# Changing a nanobody's side chains against a Paenibacillus esterase domain

Let's begin with a threonine. It sits on a helix of our target, an SGNH hydrolase-type esterase domain-containing protein from Paenibacillus, where every CDR loop of our starting nanobody reaches it. The complexes we discuss are computer models, and the binding outcomes are predictions drawn from them, not measurements.

Here is the target: MSLSATISNLENGKHQHIVVYGTSLTEGGAWVSGLKEILDRRFPGQVKLTNSAKAAQWSGWGVEHLEERVIAFAPDAVFLEFAINDSYLPYQTSITKCGENLNALIDRLRAANKNCEILLMTMNPPVREHLEIRPLIEQYYQVYRDTARLRGLLLIDHYPVWRRMLDENPAEFDRLIPDGIHPSDEGSTTITLAEIVKTWL

Here is the starting nanobody: DVQLQESGGGLVQAGGSLRLSCAASGSIDLLISMGWWRQAPGKEREFVARILILGKTKLADSVKGRFTISIDSAENTLALQMNRLKPEDTAVYYCFAQDVGLYWGQGTQVTVSS

We number each chain sequentially, without an antibody scheme, which makes our threonine T190. Around it, the target offers hydrophobic residues such as I38 and V197, acids such as D185 and E186, and bases such as R42 and R175. Each step changes one binder residue in the best design so far.

## I53V

We first change I53, in CDR2, to valine, and the design ranks far worse. Isoleucine lies against the target's E37, I38 and R41. Valine, a carbon shorter, keeps E37 and makes a backbone hydrogen bond to R41, but no longer reaches I38. New polar contacts appear elsewhere, yet they seem unable to make up for the lost packing.

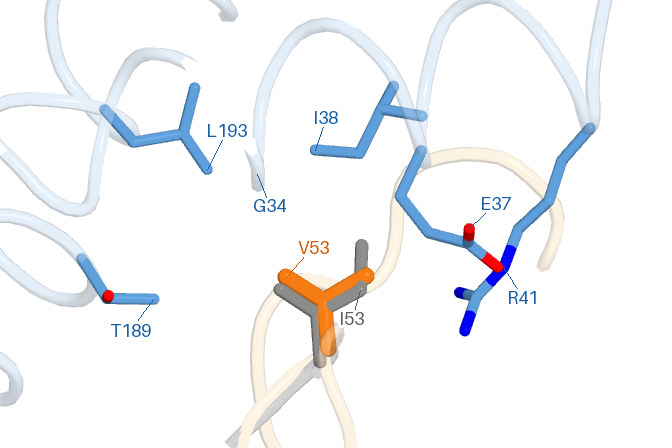
I53V near target E37, I38 and R41, with the old side chain gray, the new one orange and target residues blue. Here and below, any dashes link polar atoms that lie close in one sampled model; the description keeps to bonds found in a majority of the models.

## R50F

Next comes R50F, also in CDR2, which ranks much worse. Arginine forms a salt bridge with the target's E186 and rests on T190, despite the like charge of R175 nearby. With phenylalanine, the complex cannot be modeled reliably. Presumably the salt bridge is worth more than relief from that repulsion.

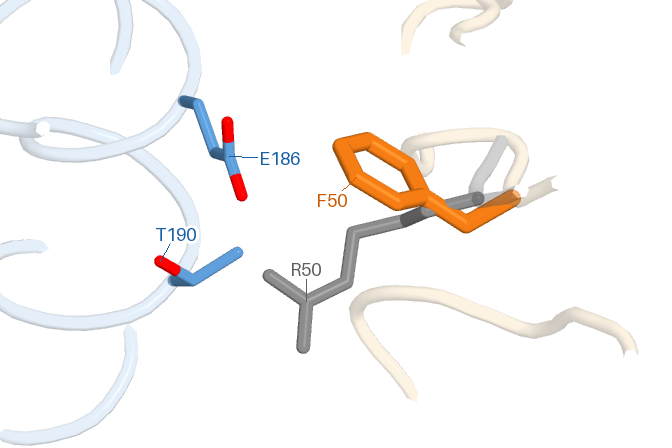
R50F beside target E186 and T190.

## L52P

Putting proline in place of L52 ranks far worse. This CDR2 leucine covers the target's D185 and T189. The variant has no trustworthy placement to inspect, but proline restricts the backbone and removes an amide hydrogen, so it may distort the loop.

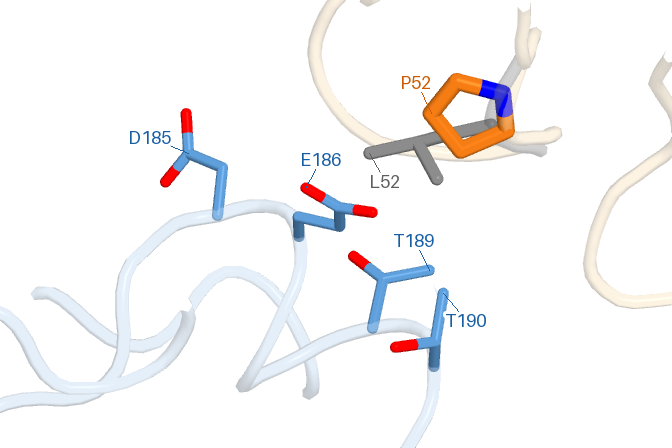
L52P laid onto the earlier design's pose, near target D185, E186 and T189.

## L30Q

Over in CDR1, L30Q also ranks much worse. Leucine nestles against the target's R42 and V197, whereas glutamine leaves the binding arrangement uncertain. A polar amide is probably a poor partner for valine and for the hydrocarbon stretch of arginine.

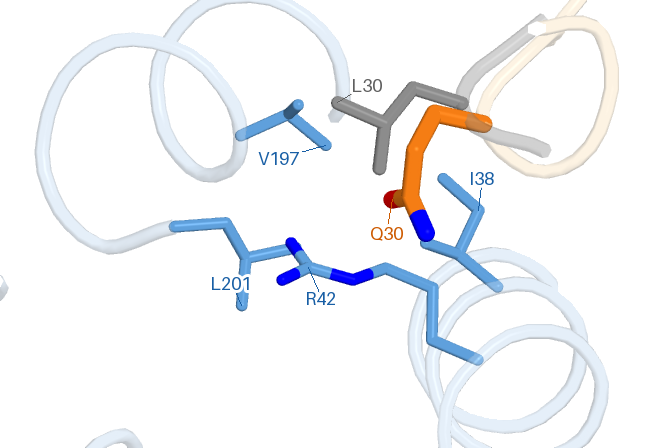
L30Q overlaid on the earlier design's pose, among target I38, R42, V197 and L201.

## V100I

The design ranks worse with V100I, a change in CDR3. Valine touches the target's V197 and K198; isoleucine, although larger, touches only K198. More hydrocarbon does not guarantee more packing, and there may be little room for it here.

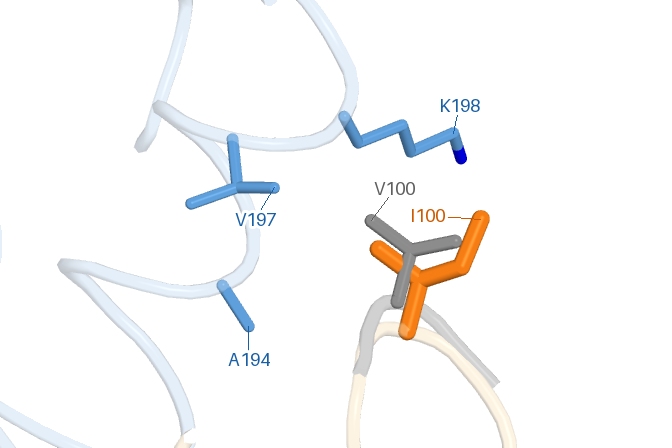
V100I with target A194, V197 and K198.

## L52D

Back in CDR2, L52D ranks worse. Where leucine lies on the target's D185 and T189, aspartate merely grazes T189, and the binder's L30, R50 and L54 each lose some packing. A short acid likely covers this surface poorly, and the target's D185 and E186 may repel it.

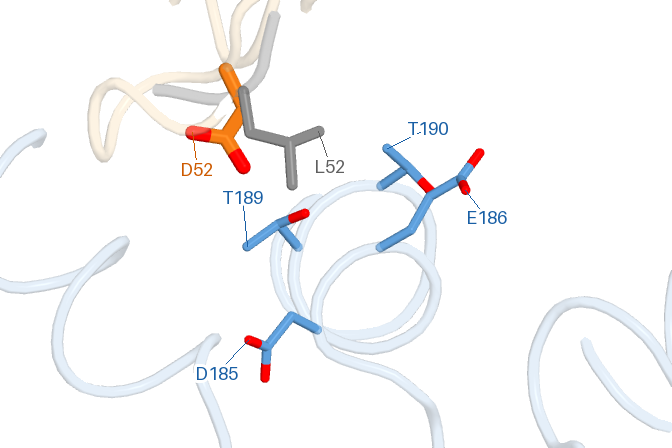
L52D facing target D185, E186 and T189.

## L52H

Histidine at the same position ranks far worse. It trades leucine's packing for a hydrogen bond to the target's T189, while the nanobody shifts and its L30 comes away from the target's R42 and V197. Notice that a local gain can apparently cost contacts in another loop.

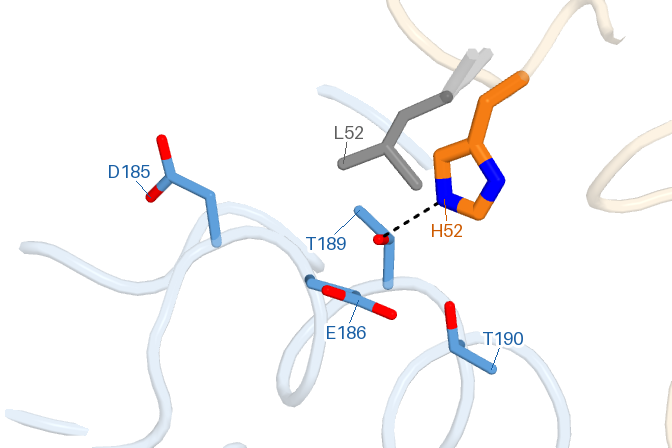
L52H beside target D185, E186 and T189.

## L54R

With L54R, further along CDR2, the design ranks much worse. Leucine sits against S33, G34 and E37 on a target helix. You might expect arginine to pair with E37, but no dependable complex emerges. Glycine leaves the helix surface open to close approach, which may suit leucine better than a long, charged chain.

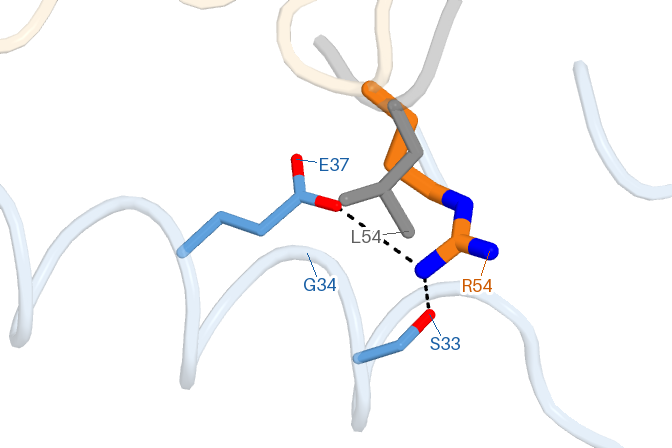
L54R alongside target S33, G34 and E37.

## V100D

Changing V100 to aspartate ranks far worse. The acid still touches the target's K198 but forms no salt bridge, and the contact with V197 disappears. The binder's L30 also leaves the target's R42. Aspartate may be giving up surrounding water without gaining a charge partner in return.

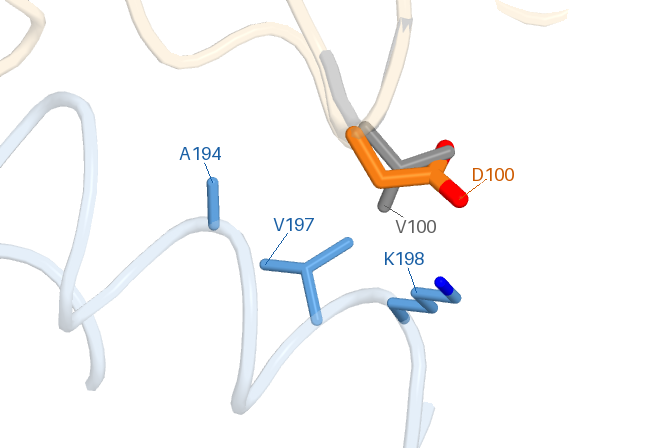
V100D near target A194, V197 and K198.

## V100A

Changing V100 to alanine ranks better, so we carry V100A forward in the best design so far. Alanine keeps the target's K198 and loses V197, just as isoleucine and aspartate do, so the contacts don't explain the difference. One reading that fits all these variants is that the spot prefers something small and uncharged.

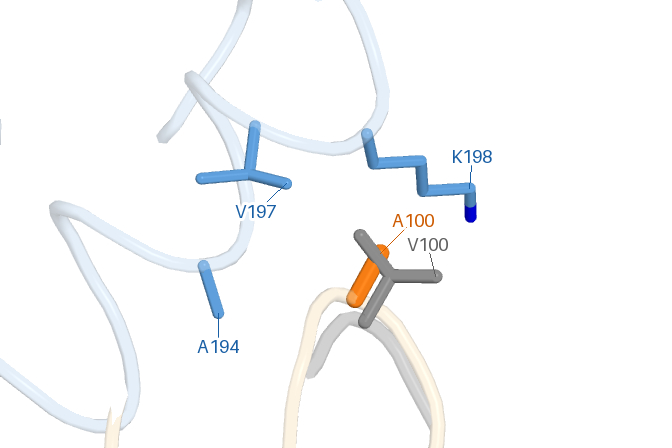
V100A near target A194, V197 and K198.

## Q98S

On that new background, Q98S in CDR3 ranks much worse. Glutamine lies against our threonine, the target's T190, and hydrogen-bonds to its backbone. With serine, the nanobody's position is unresolved. Serine can make hydrogen bonds too, but is probably too short to make this one.

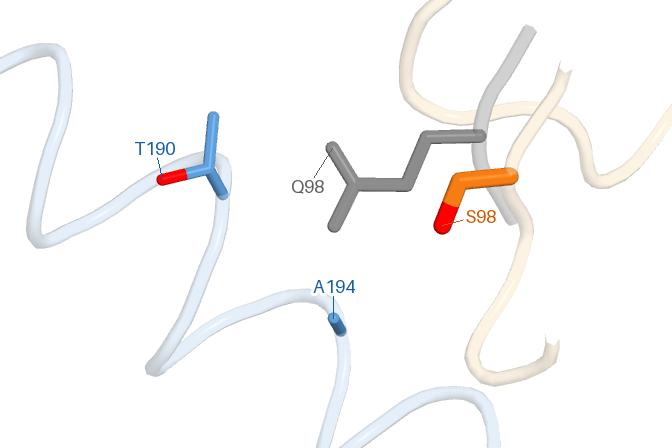
Q98S with target T190 and A194.

## L30M

L30M leaves the ranking about where it is, and we keep leucine. In the best design so far, L30 meets the target's R42, V197 and L201; methionine retains R42 and L201. Set beside the glutamine result, this suggests that hydrophobic character matters more here than exact shape.

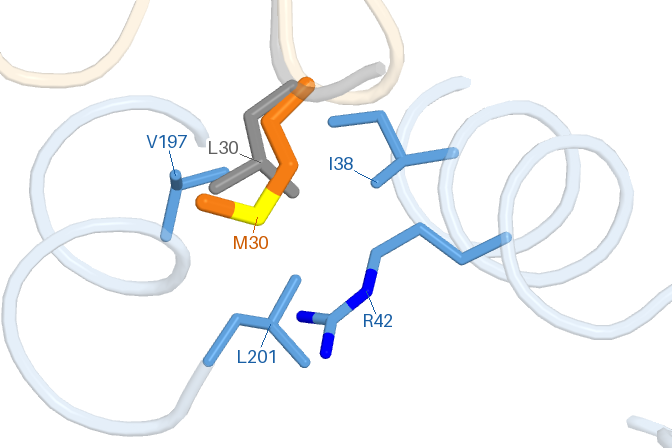
L30M among target I38, R42, V197 and L201.

## I53R

Arginine in place of I53 ranks far worse. We give up isoleucine's fit against the target's E37, I38 and R41, and get no credible arrangement in exchange. Both the extra length and a positive charge near R41 could be responsible. Recalling valine, we can infer that this position is particular about fit.

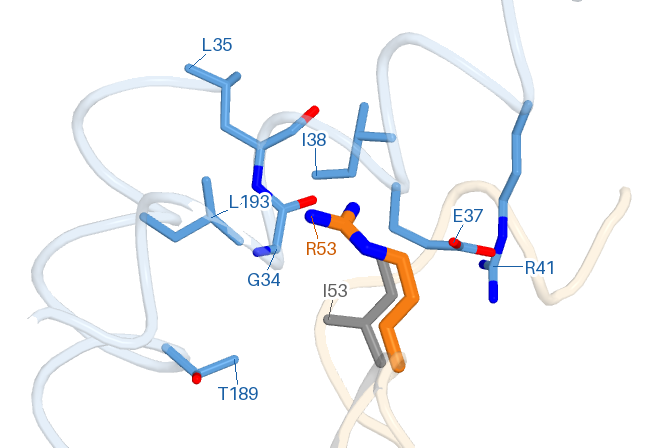
I53R laid onto the earlier design's pose, near target E37, I38, R41 and L193.

## K58R

In this step, K58R in CDR2 ranks better, and it joins V100A in the best design so far. Lysine simply touches the target's E186. Arginine forms a salt bridge with it and also lies against the target's R175. That brings like charges together, but arginine's flat, delocalized group often tolerates another arginine, and the added contacts plausibly outweigh the repulsion.

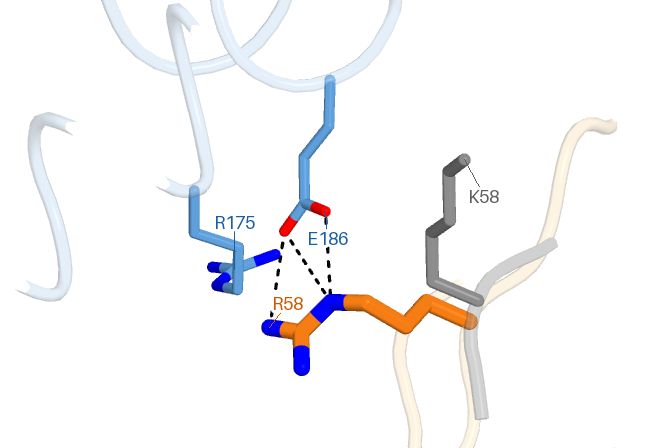
K58R with target R175 and E186.

## L52K

Lysine at position 52 ranks much worse. Leucine now rests on the target's E186 and T189, and despite the acids nearby, lysine yields no reliable complex. Since both a negative and a positive charge fare poorly here, nonpolar packing seems to be this position's job.

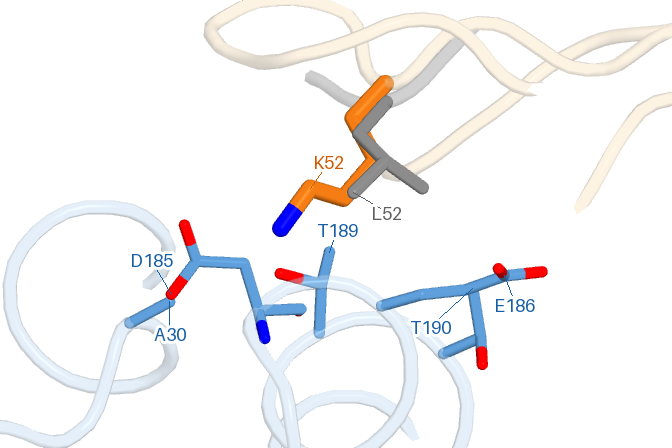
L52K overlaid on the earlier design's pose, near target D185, E186 and T189.

## K56Y

The change K56Y, in CDR2, ranks worse. Lysine lies along the target's D185 and forms a salt bridge with it, while tyrosine only brushes E186. The ring apparently offers little to replace the charge pair, so lysine stays.

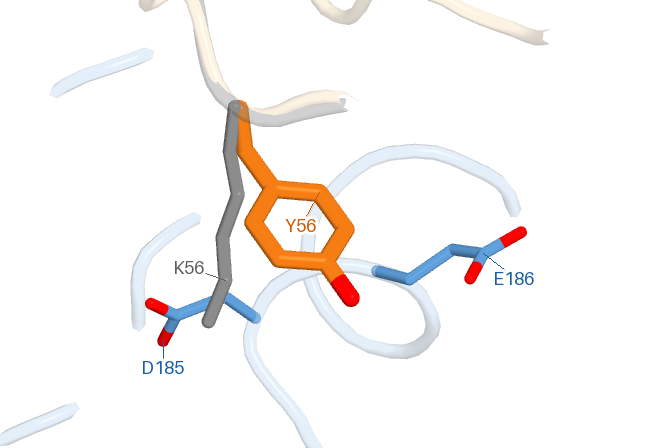
K56Y beside target D185 and E186.

## K58R and V100A together

Our best design overall carries K58R and V100A, and it ranks far better than the starting nanobody.

Here is its sequence: DVQLQESGGGLVQAGGSLRLSCAASGSIDLLISMGWWRQAPGKEREFVARILILGKTRLADSVKGRFTISIDSAENTLALQMNRLKPEDTAVYYCFAQDAGLYWGQGTQVTVSS

Its interface is predicted with confidence. In this model, the binder's A100 touches the target's V197 as well as K198, and the binder's unchanged D29 forms a salt bridge with the target's R42.

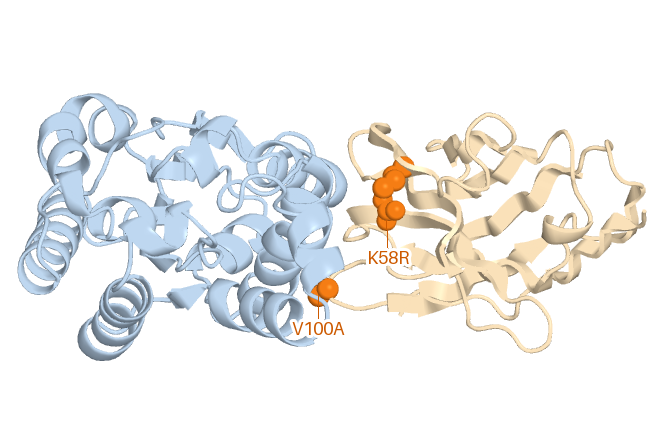
The whole final complex, with the target pale blue, the binder pale orange and the side chains of R58 and A100 as orange spheres.

## What this target wants from a binder

First, the predictions favor well-fitted hydrophobic side chains against the target's helices: the binder's L52 on T189, I53 on I38, and L54 over G34. Binder position 30 accepts leucine or methionine. The binder's I32 also packs broadly, against residues including the target's I38, T190 and L193, although no step tests it.

Second, they favor positive charges facing the target's acids, with the binder's R50 and R58 paired to E186 and its K56 to D185. In CDR3, they favor a small alanine at position 100, and a glutamine at 98 that reaches the backbone of the target's T190.

What should we avoid? The predictions go against shortening the binder's I53 or Q98, replacing R50 or K56 with the aromatics we have seen, and putting glutamine at 30, proline or histidine at 52, or isoleucine at 100. They also go against the charges tried at 52, 53, 54 and 100. A nearby opposite charge on the target is, in these models, not reason enough to give up a side chain that already packs well.